# Editing a nanobody against a Flavobacteriaceae helix-turn-helix domain protein

The target, a helix-turn-helix domain protein from Flavobacteriaceae: MRNKLSREEKLFIRDFGMNLRALREERNLSQTKLEAIAGLSKNQVWRIENGEVNTTISNLKLLAKALNIDIAQLFEFRD

The starting nanobody, numbered sequentially along the chain: QVQLQESGGGLVQPGGSLRLSCAASGSVSSIILEGWYRQAPGKQRELVAAIIFFGMLYYADSVKGRFTISRDNAKNTVYLQMNSLKPEDTAVYYCTAITRSSRRSYWGQGTQVTVSS

The predicted pose of the binder on its target:
């Protein structure tokens, strides 16, 4: 894991997490339910949404499938 | 604003190759995703390949191992190298970009790729 993240990297991680939360809540899914549908480990959605971890391409594919969205929609960040 | 211009489409035989180009201009520093969609007649649009912020690469399962996306930062141009083309790759290919600052997707005009004997 990188010891130091740039400001741009930190902002991206935050914005991604906020957008994931919005997409999940629009679908009335709990973090635990989304984890179950996507096949992610416990607390993984919480960590992503709160900017604790960078996500992987594998997790992006799983999240997009679980939310029934195009993977690019994960990056259409909201205000 | 970001403007996108595709080129490189055409007619090719099965097993052949094409290289698509997408030149970006305007406020390009705010781009967080650049990629290619394709749409065949009567089908939904499909994201084929993308370069995401931090250099993360996405490929649709249908093209993985055959297509390669790359970027020339000096030219603000994204390339899609398409090898081992199949008739099912026939579609209009659209370059797309997503920006952080405007929070919207931008699209090129599309370029036709036809794979036929």
């Amino acid at each position: 894991m990188r010891n130091k993240l740039s400001r741009e990297e930190k902002l991206f991680i935050r914005d991604f997490g906020m957008n994931l939360r919005a997409l999940r809540e629009e679908r009335n899914l709990s973090q635990t339910k989304l984890e179950a549908i996507a096949g992610l480990s416990k607390n993984q959605v919480w960590r992503i949404e709160n900017g604790e971890v960078n996500t992987t391409i594998s997790n992006l594919k799983l999240l997009a499938k679980a939310l029934n969205i195009d993977i690019a929609q994960l990056f259409e960040f909201r205000d | 604003q970001v403007q996108l211009q595709e080129s490189g489409g055409g007619l090719v035989q099965p097993g052949g190759s094409l290289r698509l180009s997408c030149a970006a201009s305007g406020s390009v520093s705010s781009i967080i995703l650049e990629g290619w969609y394709r749409q065949a007649p009567g089908k939904q649009r499909e994201l084929v390949a993308a370069i995401i912020f931090f250099g993360m690469l996405y490929y649709a399962d249908s093209v993985k191992g055959r297509f390669t996306i790359s970027r020339d930062n000096a030219k603000n141009t994204v390339y899609l190298q398409m090898n081992s083309l199949k008739p099912e790759d026939t579609a209009v290919y659209y370059c797309t970009a997503i920006t952080r600052s405007s929070r919207r997707s931008y699209w090129g005009q599309g370029t036709q790729v036809t794979v036929s004997s």

Every structure and binding outcome here is computed rather than measured.

## Isoleucine in place of Leu57

The first candidate puts isoleucine in place of the binder's Leu57, a CDR2 residue that only grazes target Ile57. Predicted binding after the edit is about the same, so the starting nanobody remains the working design. The isoleucine is just as peripheral, which probably explains the indifference.

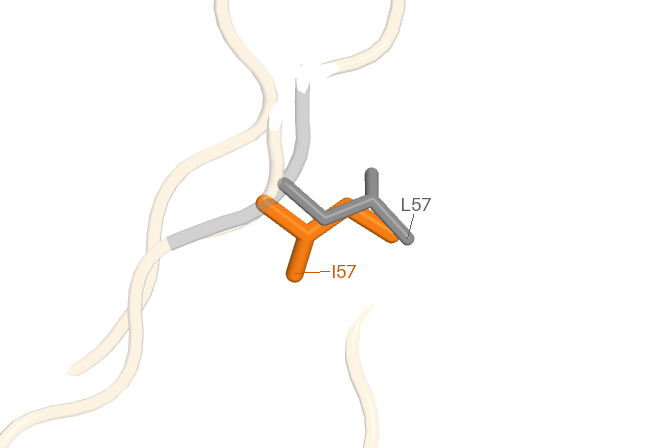
Isoleucine (orange) in place of Leu57 (gray), with no target residue (blue in other close-ups) near enough to draw. The close-ups each come from a single predicted structure, whose polar contacts are dashed; a bond that most other predictions lack is treated as absent in the text.

## Serine in place of Phe54, glutamine in place of Arg100

The binder's Phe54 rests against target Glu9 and Phe12, while its Arg100 brushes target Glu8, Phe12 and Asp15. In terms of predicted binding, serine and glutamine here are a large step backward from the working design. No reliable complex emerges. Losing a hydrophobic ring or a positive charge near acidic residues could each be responsible.

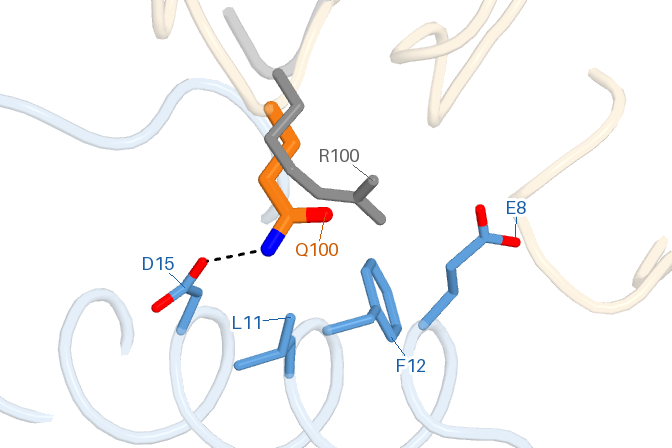
Glutamine in place of Arg100, with target Glu8, Leu11, Phe12 and Asp15.

## Valine in place of Phe54, proline in place of Arg100

The same binder positions, both facing the target helix that carries Phe12, now take valine and proline. At first pass, the pair seems to hurt predicted binding. Val54 merely skims target Arg2 and Glu9, Pro100 skims target Phe77, and binder Leu47 loses target Ile71. Valine may be too short to reach Phe12, though proline could also distort CDR3.

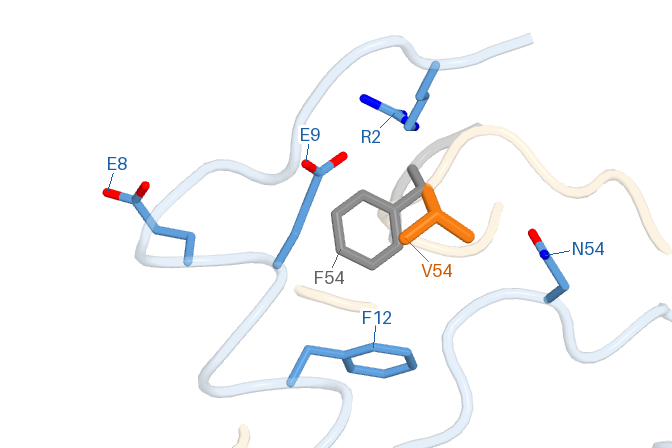
Valine in place of Phe54, with target Arg2, Glu9 and Phe12.

## Tyrosine in place of Leu33

Leu33, in the binder's CDR1, lies against target Ala72 and Phe75. When tyrosine is introduced here, modelled binding holds steady, and the edit is set aside. The ring keeps both partners, but binder Tyr59 loses its backbone hydrogen bond to target Lys61, and binder Arg103 leaves target Arg78. There appears to be room for an aromatic residue.

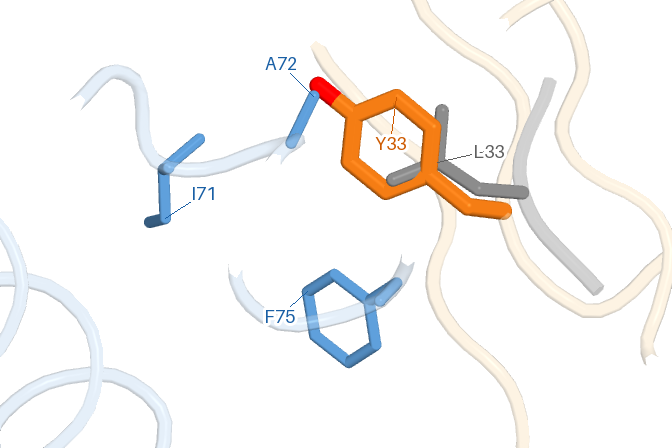
Tyrosine in place of Leu33, with target Ile71, Ala72 and Phe75.

## Phenylalanine in place of both Ile32 and Ile98

Binder Ile32 contacts target Phe75 and Phe77, and binder Ile98 contacts target Ala72, Phe75 and Glu76. Relative to the working design, phenylalanine at both makes the nanobody a far poorer predicted binder. Its placement becomes uncertain. I suspect crowding around Phe75, but cannot pin it on either ring.

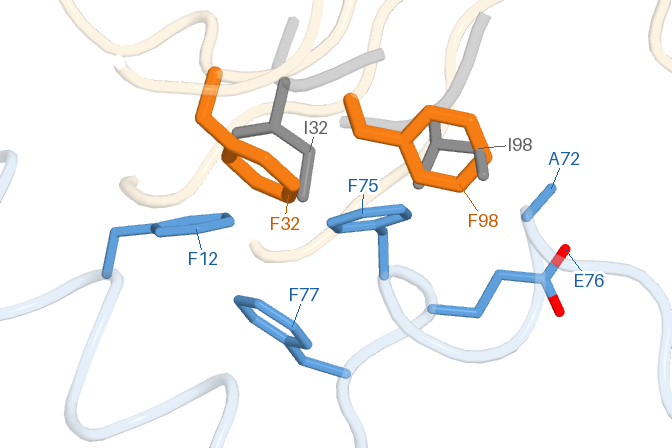
Phenylalanines in place of Ile32 and Ile98, with target Phe12, Ala72, Phe75 and Phe77.

## Leucine in place of Phe54, alanine in place of Ser105

Binder Phe54 covers target Glu9 and Phe12, and Ser105 in CDR3 hydrogen-bonds to target Glu76. Computed binding after switching them to leucine and alanine is essentially unchanged, and neither edit is kept. Leu54 retains the ring's partners, Ala105 makes no lasting contact, and binder Met56 loses target Ile57. A sizeable aliphatic residue apparently suffices at 54, and the serine's hydrogen bond looks dispensable.

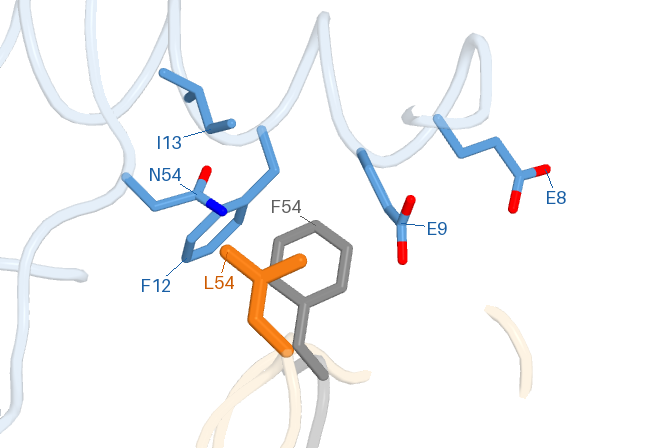
Leucine in place of Phe54, with target Glu9, Phe12 and Ile13.

## Isoleucine in place of both Leu33 and Leu57

Binder Leu33 sits on target Ala72 and Phe75, whereas binder Leu57 hardly reaches target Ile57. For predicted binding, isoleucine at both is a major setback, leaving no dependable pose. The edit at 57 is neutral alone, so suspicion falls on 33, where branching next to the backbone may spoil the fit.

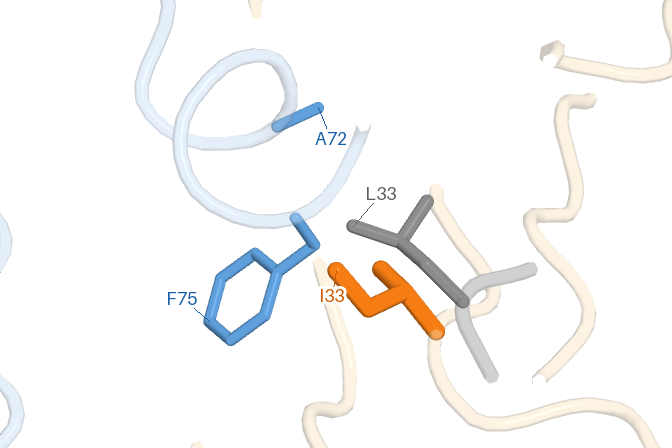
Isoleucine in place of Leu33, with target Ala72 and Phe75.

## Leucine in place of Met56

Met56, in the binder's CDR2, reaches target Ile57 and Leu60. On a quick look, leucine here seems neutral for predicted binding, and methionine stays. Leu56 keeps target Ile57 but misses Leu60, while binder Tyr58 slips off target Ile57. This hydrophobic patch seems to tolerate some repacking.

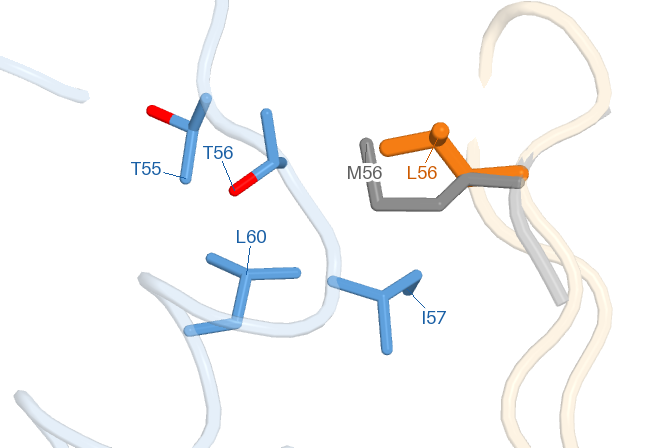
Leucine in place of Met56, with target Thr56, Ile57 and Leu60.

## Leucine in place of Ile52, aspartate in place of Thr99

Binder Ile52 presses on target Phe75, while binder Thr99 has no consistent partner. When leucine and aspartate enter the working design, expected binding declines sharply. There is no trustworthy pose to inspect. Leucine may fit Phe75 poorly, or the new negative charge may unsettle CDR3 near an acidic target surface.

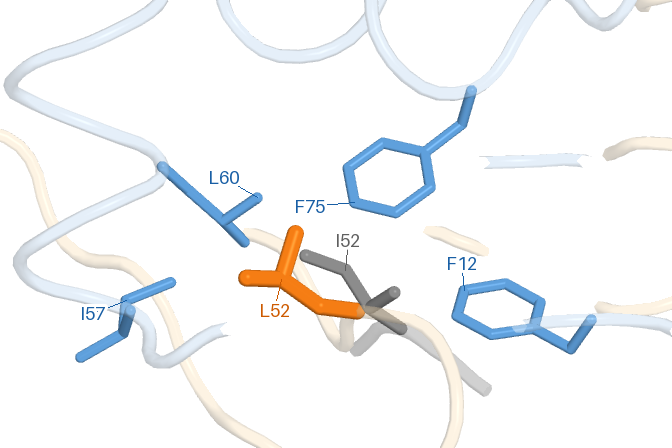
Leucine in place of Ile52, laid onto the earlier design's pose, with target Phe12, Ile57, Leu60 and Phe75.

## Phenylalanine in place of Leu33, leucine in place of Ser105

Binder Leu33 meets target Ala72 and Phe75, and binder Ser105 hydrogen-bonds to target Glu76. Relative to the working design, phenylalanine and leucine make the nanobody a better predicted binder, and this candidate becomes the working design.

Phe33 keeps both partners, and Leu105 joins it on Ala72. Binder Met56 gains target Thr56, although binder Tyr59 loses its backbone bond to target Lys61 and binder Ile98 leaves target Glu76. Fuller burial of the small Ala72 plausibly outweighs those losses, but neither edit can claim the gain alone.

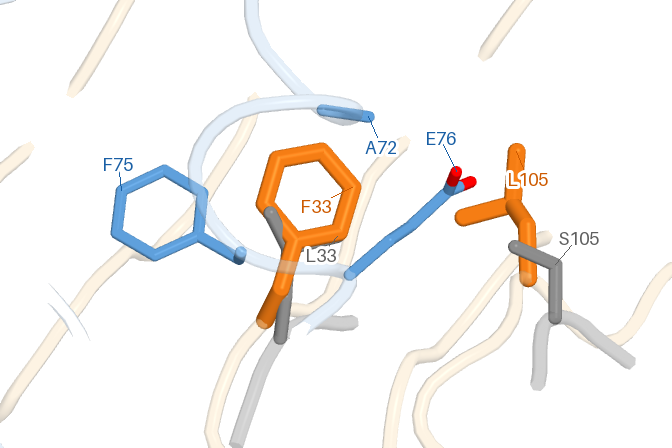
Phenylalanine in place of Leu33 and leucine in place of Ser105, with target Ala72, Phe75 and Glu76.

## Tryptophan in place of Tyr58, lysine in place of Leu105

Binder Tyr58 spans target Ile57, Lys61 and Ile71, and the new Leu105 covers target Ala72. Predicted binding after installing tryptophan and lysine is weaker. Trp58 keeps the same partners, Lys105 trades Ala72 for a salt bridge with target Glu76, and binder Met56 loses target Thr56. The ion pair may not repay the lost packing, though tryptophan's bulk could also contribute.

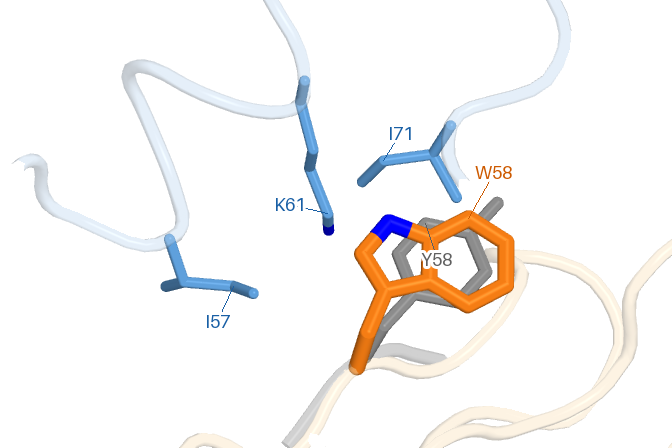
Tryptophan in place of Tyr58, with target Ile57, Lys61 and Ile71.

## Isoleucine in place of Ser29, arginine in place of Tyr59

Binder Ser29 has no stable target contact, and binder Tyr59 now only brushes target Lys61. In terms of modelled binding, isoleucine and arginine are neither a gain nor a loss, so the working design stands. Ile29 finds no partner and Arg59 scarcely reaches Lys61, suggesting that both side chains lie outside the interface core.

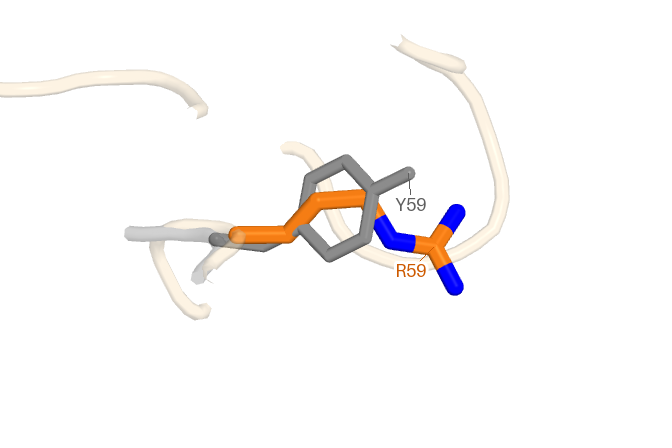
Arginine in place of Tyr59, with no target residue near enough to draw.

## Isoleucine in place of Phe53

Phe53, in the binder's CDR2, leans on target Phe12. At a glance, isoleucine here seems to hurt computed binding. Ile53 still touches Phe12, but binder Ile32 loses the contact it makes with that ring in the working design. The branched side chain may disturb how its neighbours settle.

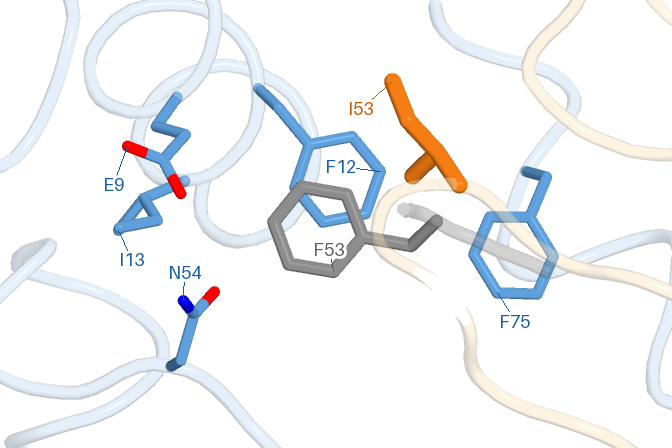
Isoleucine in place of Phe53, with target Glu9, Phe12 and Phe75.

## Asparagine in place of Phe53, isoleucine in place of Leu57

This candidate edits binder Phe53, on target Phe12, together with binder Leu57, at the fringe of target Ile57. When asparagine and isoleucine are introduced, predicted binding holds steady, and neither is carried forward. Asn53 contacts Phe12, binder Met56 gains that ring too, and position 57 stays marginal. Since a polar residue is tolerated, isoleucine's penalty at 53 probably reflects shape more than lost aromaticity.

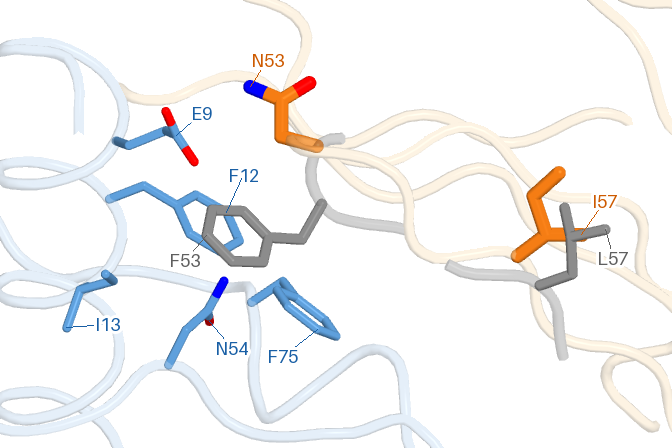
Asparagine in place of Phe53 and isoleucine in place of Leu57, with target Glu9, Phe12 and Phe75.

## Threonine in place of Ser102

Ser102, in the binder's CDR3, makes no persistent target contact. Relative to the working design, threonine here makes the nanobody a better predicted binder, and the edit is carried forward. Thr102 has no steady partner either, yet binder Ile32 picks up target Phe75 and binder Leu105 gains a backbone hydrogen bond to target Glu76. The effect looks indirect, perhaps through a better-seated loop.

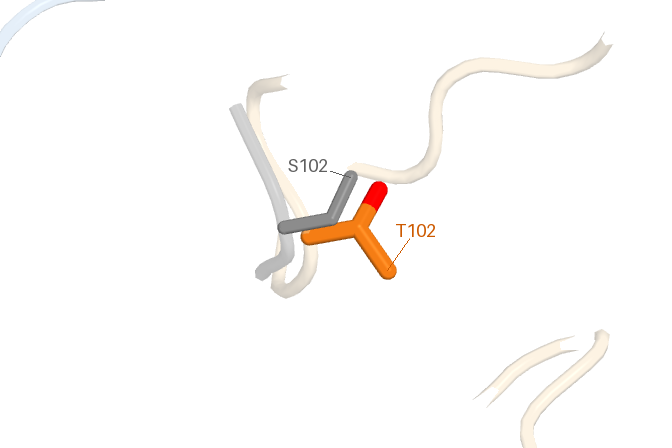
Threonine in place of Ser102, with no target residue near enough to draw.

## Leucine in place of Ile98, tryptophan in place of Arg103

Binder Ile98 nestles against target Ala72 and Phe75, and binder Arg103 forms a salt bridge with target Asp79. Expected binding after substituting leucine and tryptophan is far weaker, with no convincing arrangement of the complex. Tryptophan cannot supply that salt bridge, and leucine may upset the packing on Phe75, so either could be the cause.

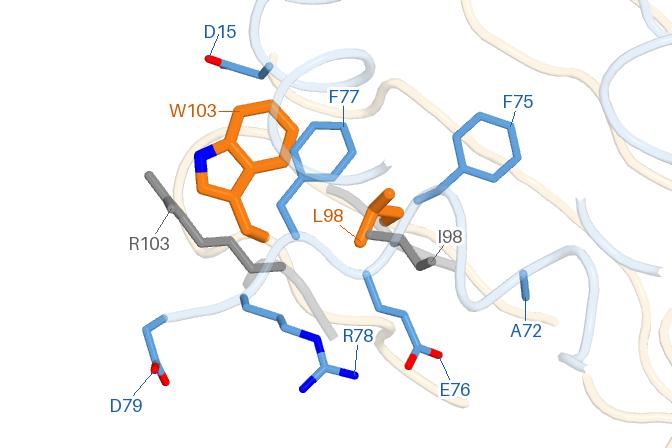
Leucine in place of Ile98 and tryptophan in place of Arg103, with target Ala72, Phe75 and Asp79.

## Arginine in place of Ser30, glycine in place of Leu105

Binder Ser30 lacks a regular partner, while binder Leu105 covers target Ala72 and makes the backbone bond to target Glu76. In predicted binding, arginine and glycine are a long step backward from the working design. Arg30 forms a salt bridge with target Glu8 and binder Met56 gains target Ile57, but Gly105 only grazes Glu76. Lost leucine packing and a looser backbone are the likelier culprits, though the edits are not separated.

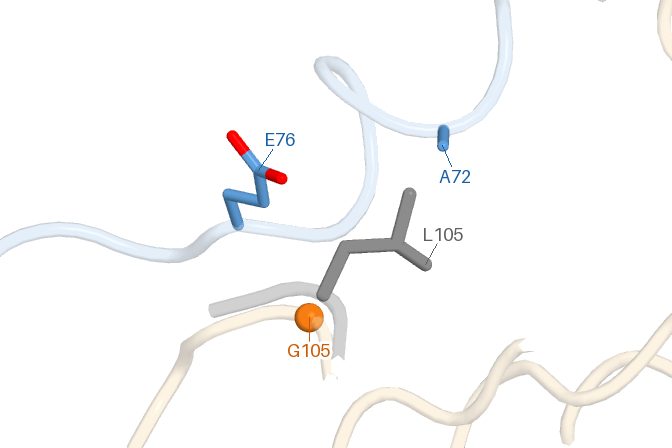
Glycine in place of Leu105, with target Ala72 and Glu76.

## The resulting design and what this target wants

The best design overall carries phenylalanine in place of Leu33, threonine in place of Ser102 and leucine in place of Ser105. It is predicted to bind far better than the starting nanobody, with a confidently modelled interface.

Its sequence: QVQLQESGGGLVQPGGSLRLSCAASGSVSSIIFEGWYRQAPGKQRELVAAIIFFGMLYYADSVKGRFTISRDNAKNTVYLQMNSLKPEDTAVYYCTAITRSTRRLYWGQGTQVTVSS

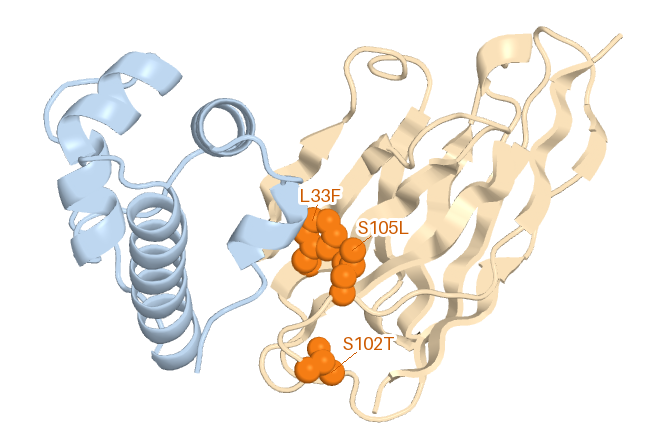
The whole final complex, target pale blue and binder pale orange, with side chains that differ from the start as orange spheres.

The predictions favor closely fitted hydrophobic cover over target Ala72, Phe75 and Phe77, supplied collectively by binder Ile32, Phe33, Ile52, Ile98 and Leu105. Binder Phe53 and Phe54 extend it over target Phe12, with leucine apparently acceptable at 54. Binder Met56 reaches target Thr56 and Leu60, and binder Tyr58 and Leu47 share target Ile71.

Around this core, the favored design pairs binder Arg100 and Arg103 with target Asp15 and Asp79, and hydrogen-bonds binder Tyr37 to target Asp70. Threonine is preferred to serine at binder position 102, despite making no steady contact.

On the binder, the predictions disfavor isoleucine at 53 and probably at 33. More tentatively, because these edits come in pairs, they argue against small residues at 54, reshaping the isoleucines at 32, 52 and 98, removing Arg100 or Arg103, and giving up Leu105, even when a new salt bridge forms.